# Design review of a nanobody against Protein yippee-like 3

The target was Protein yippee-like 3 from Clupeocephala: MVKLTKAKTFQAYLDSCHRRYSCVHCRAHLANHDDLISKSFQGSQGRAYLFNSVVNVGCGPAEERLLLTGLHAVADIYCENCHTTLGWKYEQAFELSQKYKEGKYIIELSHMIKDNGWD

The starting nanobody (VHH), numbered sequentially along its chain, was: DVQLVESGGGLVQPGGSLRLSCAASGFTISTYTMGWFRQAPGKEREFIGSISGSNGNTFYAVSEKGRFTISRDNSKNTLYLQMNSLRPEDTAVYYCAAGLEGGRVDEPQYWGQGTLVTVSS

Modelled complex:
Amino acid sequence: MVKLTKAKTFQAYLDSCHRRYSCVHCRAHLANHDDLISKSFQGSQGRAYLFNSVVNVGCGPAEERLLLTGLHAVADIYCENCHTTLGWKYEQAFELSQKYKEGKYIIELSHMIKDNGWD
Amino acid sequence: DVQLVESGGGLVQPGGSLRLSCAASGFTISTYTMGWFRQAPGKEREFIGSISGSNGNTFYAVSEKGRFTISRDNSKNTLYLQMNSLRPEDTAVYYCAAGLEGGRVDEPQYWGQGTLVTVSS
């Protein structure tokens, strides 16, 4: 790691994003607002946003869960910088109508903040 | 304030049909996954099925496939459960619930107060 003066660094930066979401605990960048698919999702502790892609997140093992819309395989996701829980990744949807979620991520609002370019 | 109010419960003979309604206020049902649950005395709450807010598709628990139909009327902000071929074991308090997309089956965000359905031979 060759960056100077930072107390802590993370792998990817979204500095060119007009509007971004960051980890509430460590401020690691998580998602570009342009990747937001839906604000109408639910995580374990509250409302969550569905994103097409995210950065600086790690995945746990995939587990099957029965959701209101049917059986899914999901993997919990965590901030790679501070290890706080963020939400999950949809690995597989067993209902055909739900396949659009595969490969997408939810992040709970309580785990992220809006920074940079919000107004 | 969010409120869900079930109606349409009552006494019905075995083999009969009943249509339950769930009127929603304080939110737009098309932005939620709406679900039906029931709880018989002394039993755990049982998931019946849901209708997705994002695409209007339904999902049913395996045990209820074919007899029960979930629908909604977005212009009336109302969820429905059509129950056909009712049996005494369908006797329960029926609840509607609202959860955001992706929510767990046991953690809907809002619940109604329930309406009693009694199927008596």

Nothing was tested at the bench, so all structures and effects on binding were computed predictions.

## 1. R104F

Phenylalanine replaced Arg104 in the binder's CDR3, a positive residue that sat close to the like charge of target Arg65. When modeled, R104F appeared to impair binding severely compared with the starting design, which remained the current lead. The mutant could not be placed reliably on the target. Removing a repulsion would ordinarily help, so the arginine probably supplied something, perhaps reach or polarity, that an aromatic ring could not.

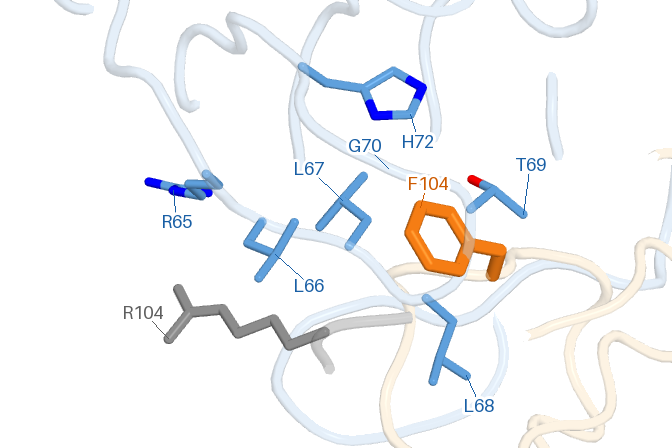
R104F is overlaid on the earlier pose near target Arg65 to Gly70, with the old side chain gray, the new one orange and target residues blue. Only one of the repeated predictions is pictured each time, with dashes for its possible hydrogen bonds; the text goes by what most predictions agree on, which may be fewer bonds.

## 2. T31Y+G102Y

Tyrosines replaced CDR1 Thr31, which grazed target Ser40, and CDR3 Gly102, which lightly touched target Phe41, Gln42, Leu67, Trp88 and Tyr90. Adding the pair was expected to make binding weaker, and it was dropped. No dependable binding geometry emerged. A glycine with so many neighbors may have had little room for a ring, although the two replacements could not be judged separately.

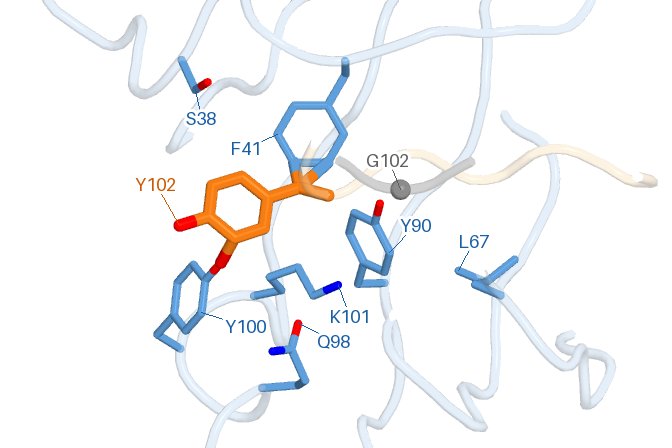
G102Y is shown among target Ser38, Phe41, Leu67, Tyr90 and Lys101.

## 3. S54I+G99A

This mutant changed CDR2 Ser54, which hydrogen-bonded to target Tyr100, and CDR3 Gly99, which brushed target Leu68. The prediction marked S54I+G99A as strongly affinity-enhancing, and it became the current lead.

Ile54 gave up the hydrogen bond and rested against target Phe41, while Ala99 only grazed target Gln42 and Leu68. Elsewhere, the backbone of binder Leu100 gained a hydrogen bond to target Gln42, and binder Glu101 gained one to target Thr69. Covering an aromatic surface with isoleucine or steadying CDR3 with alanine could each have helped, but neither was tried alone.

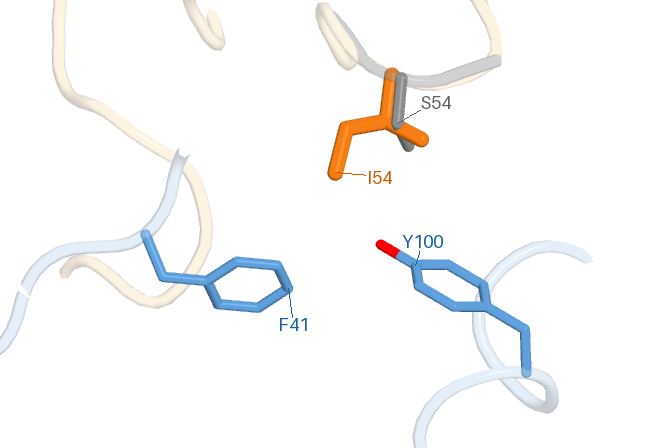
S54I is shown beside target Phe41 and Tyr100.

## 4. G102R+G103A

Adjacent CDR3 glycines were replaced: Gly102, near target Phe41, Trp88 and Tyr90, and Gly103, whose backbone hydrogen-bonded to that of target Leu68. As modeled, the combination appeared to impair binding greatly, and the current lead stood. The nanobody adopted a different pose, in which Arg102 and Ala103 merely skimmed target Gly43 and Ser44 and the bond to target Leu68 was gone. The enlarged loop probably no longer fitted its original site.

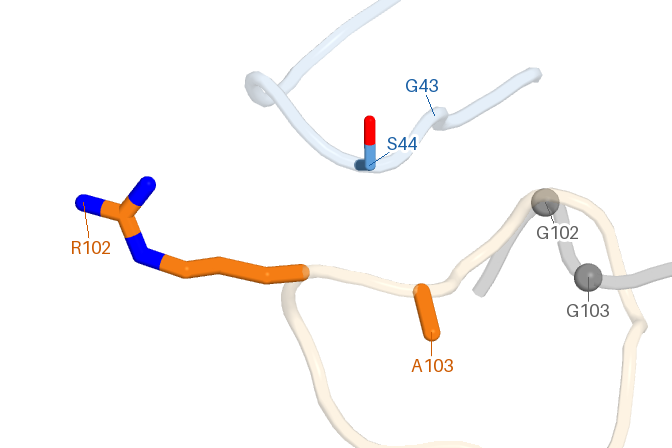
G102R+G103A is shown near target Gly43 and Ser44, with the earlier binder overlaid on the mutant's pose.

## 5. S52R

Arginine replaced CDR2 Ser52, which made only glancing contact with target Thr69 and Gln98. This replacement was predicted to make binding much weaker and was not kept. The model found no convincing arrangement for the complex. Light contact need not mean free space, and a long, charged side chain may have crowded this part of the interface.

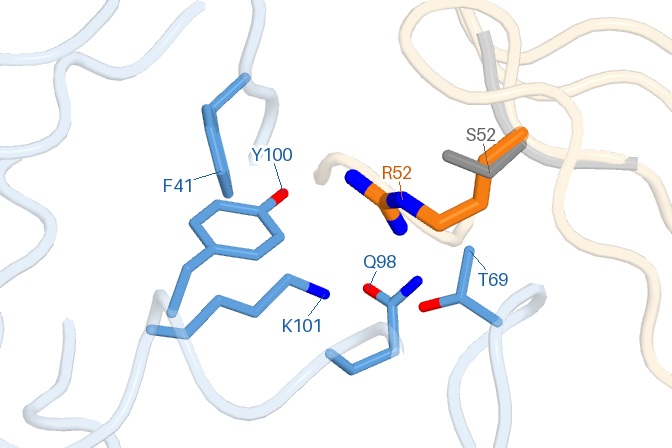
S52R is superimposed on the earlier pose beside target Phe41, Thr69, Gln98, Tyr100 and Lys101.

## 6. G102M

Binder Gly102 alone was changed to methionine, amid its light contacts with target Phe41, Gln42, Leu67, Trp88 and Tyr90. The computed verdict on G102M was strongly affinity-reducing, so glycine stayed. The mutant's position on the target was uncertain. These largely hydrophobic neighbors should suit methionine chemically, which suggested that the obstacle was limited space or a backbone shape that favored glycine.

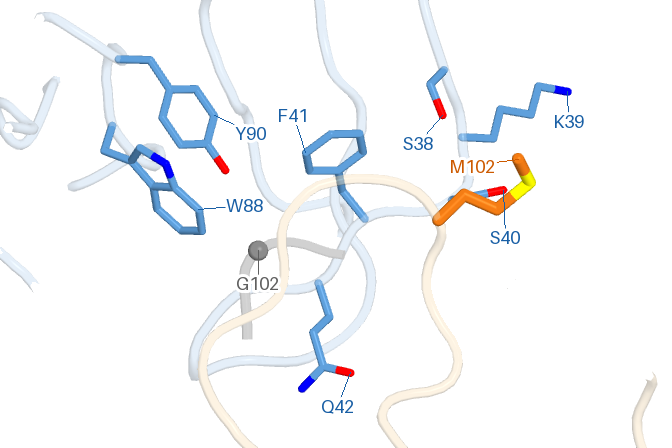
G102M is overlaid on the earlier pose among target Ser38 to Gln42, Trp88 and Tyr90.

## 7. L100P

Proline replaced CDR3 Leu100, which lay against target Ser40, Phe41, Gln42 and Arg47 and hydrogen-bonded through its backbone to that glutamine. In the model, L100P appeared to impair binding severely, and it was set aside. No trustworthy pose resulted. Proline has less reach than leucine, lacks a backbone NH and restricts the chain, so it may have disturbed both packing and loop geometry.

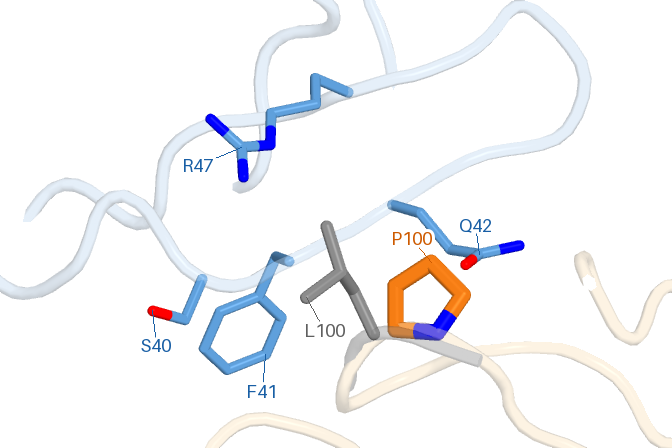
L100P is placed on the earlier pose beside target Ser40, Phe41, Gln42 and Arg47.

## 8. T33S+R104Y

Serine replaced CDR1 Thr33, which contacted target Leu68, and tyrosine replaced binder Arg104, which in the current lead leaned on target Arg65 despite their shared charge. Together they were expected to make binding far weaker, and neither was retained. The new contacts could not be established. The result echoed R104F and was consistent with a poor fit for rings at binder position 104, though losing the threonine methyl may also have mattered.

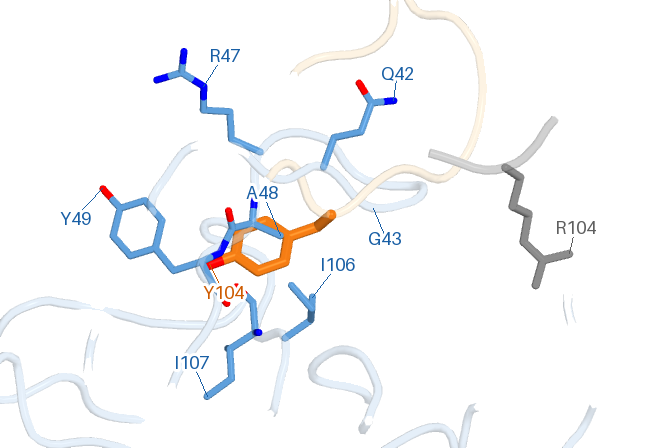
R104Y is overlaid on the earlier pose near target Gln42, Gly43, Arg47 and Tyr49.

## 9. N57R

CDR2 Asn57, which rested against target Ser97, became arginine. N57R was annotated as affinity-enhancing in the prediction and joined S54I+G99A in the current lead. Arg57 still lay against target Ser97, while binder Phe59 lost its contact with target Leu66. No new salt bridge or hydrogen bond appeared, so the contacts did not explain the gain.

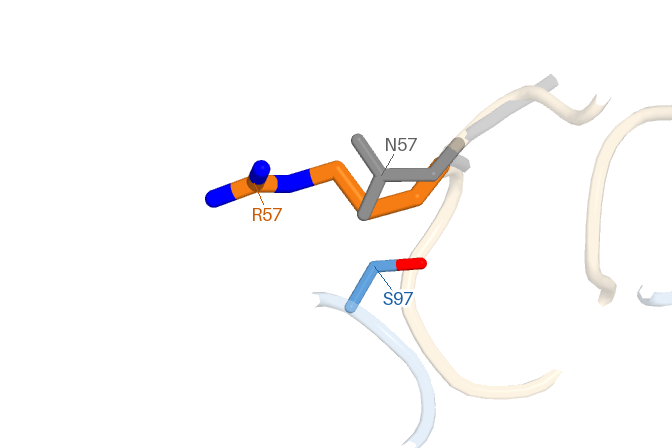
N57R is shown next to target Ser97.

## 10. E101I+G102M

This mutant combined methionine at the lightly contacting binder Gly102 with isoleucine at binder Glu101. The glutamate had paired its backbone with those of target Ser40 and Gln42, packed against target Phe41 and Lys101, hydrogen-bonded to target Thr69 and formed a salt bridge with the lysine.

The modeled pair appeared to impair binding greatly and was discarded. It yielded no reliable complex. Isoleucine could not have made the glutamate's polar side-chain contacts, but G102M had already fared badly alone, leaving the cost of E101I unknown.

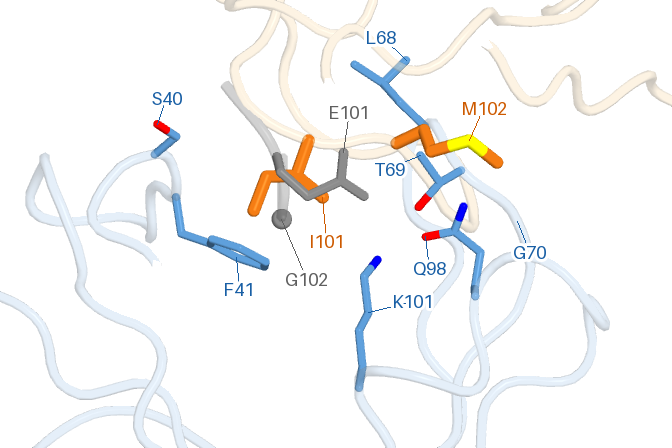
E101I+G102M is superimposed on the earlier pose near target Ser40, Phe41, Thr69 and Lys101.

## 11. R104K

Lysine replaced binder Arg104, preserving the positive charge that lay against target Arg65. Introducing R104K was predicted to make binding much weaker, so arginine was retained. Lys104 remained near the charge of target Arg65 but packed against target Trp88 instead, and binder Leu100 lost its backbone hydrogen bond to target Gln42. Charge alone was apparently insufficient. Arginine's flat guanidinium group can stack against another arginine, which may have helped position the loop.

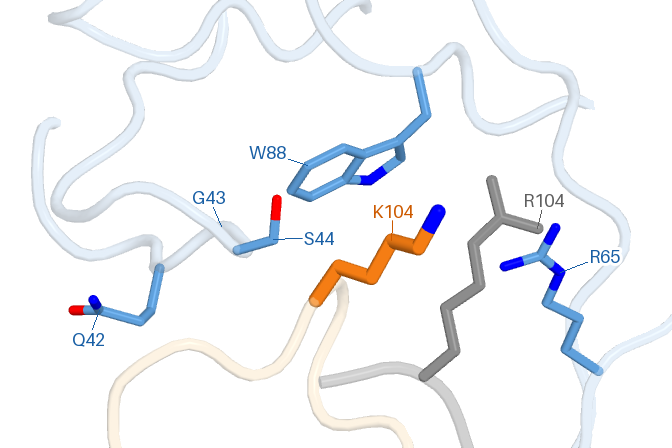
R104K is shown with target Gln42, Arg65 and Trp88, with the earlier binder overlaid on the mutant's pose.

## 12. L100S

Serine replaced binder Leu100, the residue nestled against target Ser40, Phe41, Gln42 and Arg47. The prediction classed L100S as strongly affinity-reducing, and the current lead was unchanged. The model did not settle on a binding mode. Unlike proline, serine preserved the backbone NH, so the two results together suggested that leucine's nonpolar bulk mattered in itself.

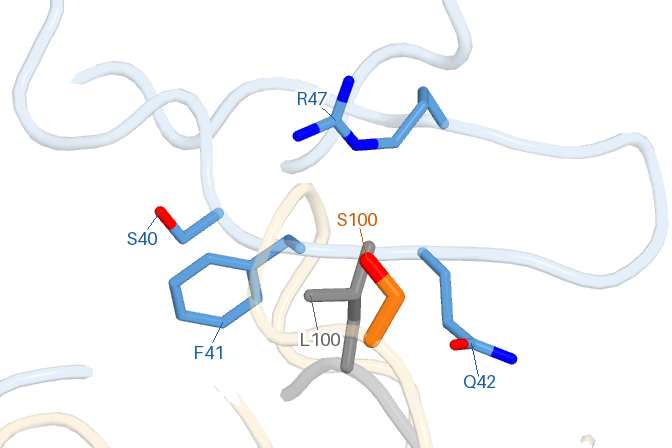
L100S is overlaid on the earlier pose beside target Ser40, Phe41, Gln42 and Arg47.

## 13. G103A

Alanine replaced binder Gly103, whose backbone was hydrogen-bonded to that of target Leu68. Modeled on its own, G103A appeared to enhance binding, and it was carried into the current lead.

Ala103 kept the backbone bond and added packing against target Gln42, while binder Val105 and Pro108 gained contact with target Leu68. The methyl group probably filled a small gap and helped seat the loop. This pointed to G102R as the likelier problem in mutant 4, although that mutant also lacked N57R.

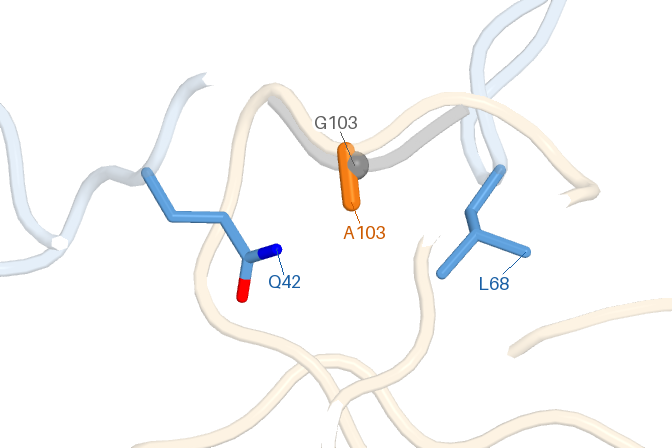
G103A is shown with target Gln42 and Leu68.

## 14. S50Y+G102R

Tyrosine replaced CDR2 Ser50, which touched target Leu68 and hydrogen-bonded to its backbone, and arginine replaced binder Gly102 near target Trp88 and Tyr90. Adding both was expected to make binding far weaker, and they were rejected. No credible placement was obtained. Tyrosine may have been too long to reproduce serine's bond, but the earlier results at binder position 102 suggested that G102R alone could have accounted for the loss.

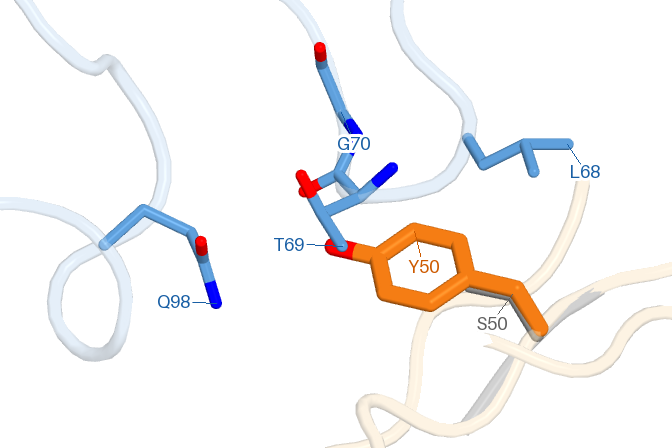
S50Y is placed on the earlier pose near target Leu68, Thr69, Gly70 and Gln98.

## 15. R57Y+R104I

Tyrosine replaced binder Arg57, beside target Ser97, and isoleucine replaced binder Arg104, against target Arg65. The computed annotation was strongly affinity-reducing, so both arginines stayed.

Tyr57 maintained contact with target Ser97, whereas Ile104 left target Arg65 and only brushed target Leu66, Leu67 and Leu68. Target Gln42 lost both its hydrogen bond to the backbone of binder Leu100 and its packing with binder Ala103. The same bond had vanished with R104K, suggesting another disturbance of CDR3, though a contribution from R57Y could not be excluded.

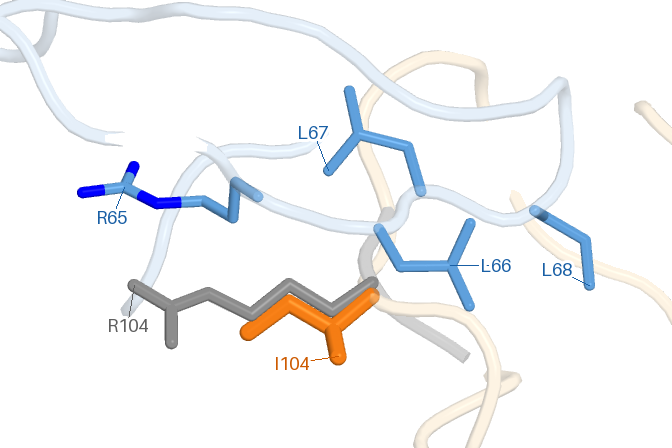
R104I is shown beside target Arg65, Leu66, Leu67 and Leu68.

## 16. F59E

Glutamate replaced CDR2 Phe59, whose ring in the current lead lay across target Leu66, Thr69, Gly70 and Glu95. The modeled replacement appeared to impair binding and was not adopted. Glu59 lost target Leu66 but kept the other contacts, bringing its negative charge close to target Glu95. Repulsion and reduced hydrophobic contact were the likely costs.

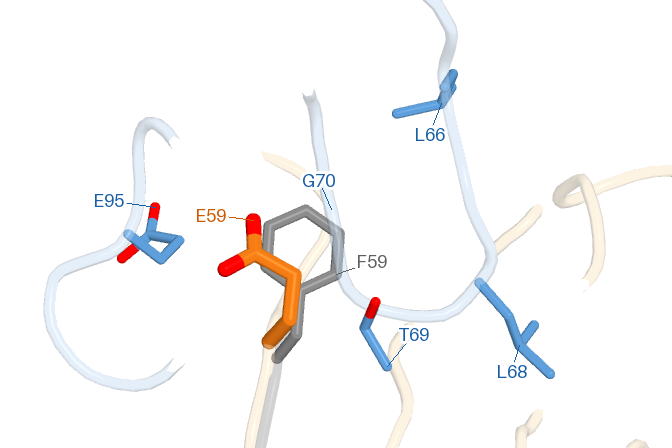
F59E is shown among target Leu66, Leu68, Thr69, Gly70 and Glu95.

## 17. G102T

Threonine replaced binder Gly102, which lightly contacted target Phe41, Gln42, Leu67, Trp88 and Tyr90. Adding G102T was predicted to make binding much weaker, and the current lead stood. The mutant had no well-defined pose. Even this modest, branched side chain seemed incompatible with the available space or the loop's conformation.

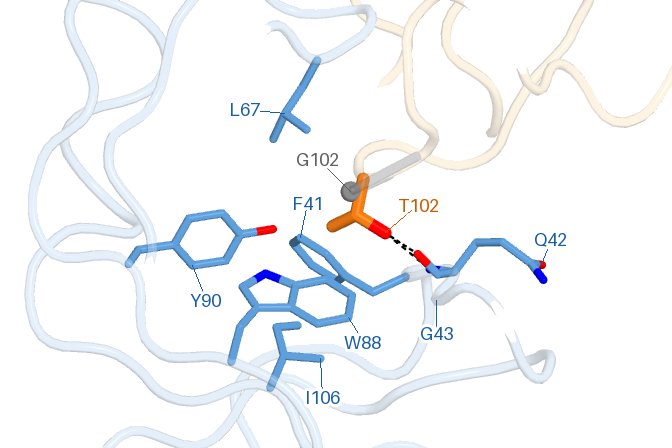
G102T is overlaid on the earlier pose among target Phe41, Gln42, Leu67, Trp88 and Tyr90.

## The final design and what the target favored

The best design carried S54I+N57R+G99A+G103A, had a confidently modeled interface and was predicted to bind far better than the start. Its sequence was: DVQLVESGGGLVQPGGSLRLSCAASGFTISTYTMGWFRQAPGKEREFIGSISGINGRTFYAVSEKGRFTISRDNSKNTLYLQMNSLRPEDTAVYYCAAALEGARVDEPQYWGQGTLVTVSS

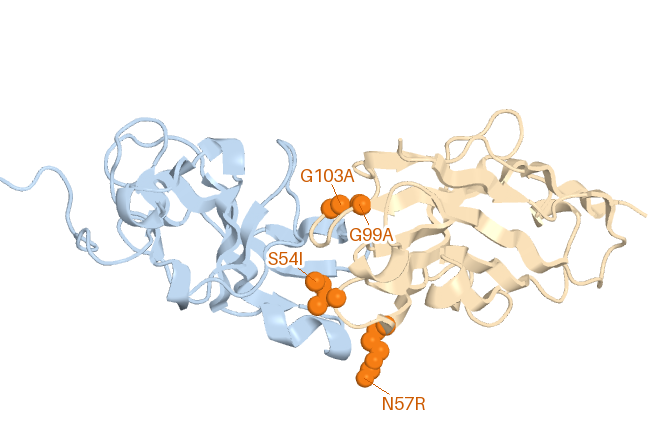
The whole final complex is shown with the target pale blue, the binder pale orange and the side chains of S54I+N57R+G99A+G103A as orange spheres.

The predictions favored a CDR3 whose backbone bonded to target Ser40, Gln42 and Leu68. Within that binder loop, they favored nonpolar bulk at Leu100, no side chain at Gly102, a methyl at Ala103 and arginine specifically at position 104, despite the nearby like charge. Binder Glu101 offered an acidic partner to target Lys101, although its contribution was never isolated.

Target Leu68 was a hub, surrounded by binder Thr33, Ser50, Val105 and Pro108 and the framework residues Phe37 and Phe47. In the binder's CDR2, the predictions preferred arginine to asparagine at position 57 and an aromatic ring to an acid at position 59, while Asn55 bonded to the backbone of target Ser97. Hydrophobic binder Ile54 finished against target Phe41 and Tyr100, but was supported only together with Ala99.

The binder changes that the predictions argued against were added side chains at 102, proline or serine at 100, even a conservative lysine at 104, arginine at 52, and a negative charge facing target Glu95.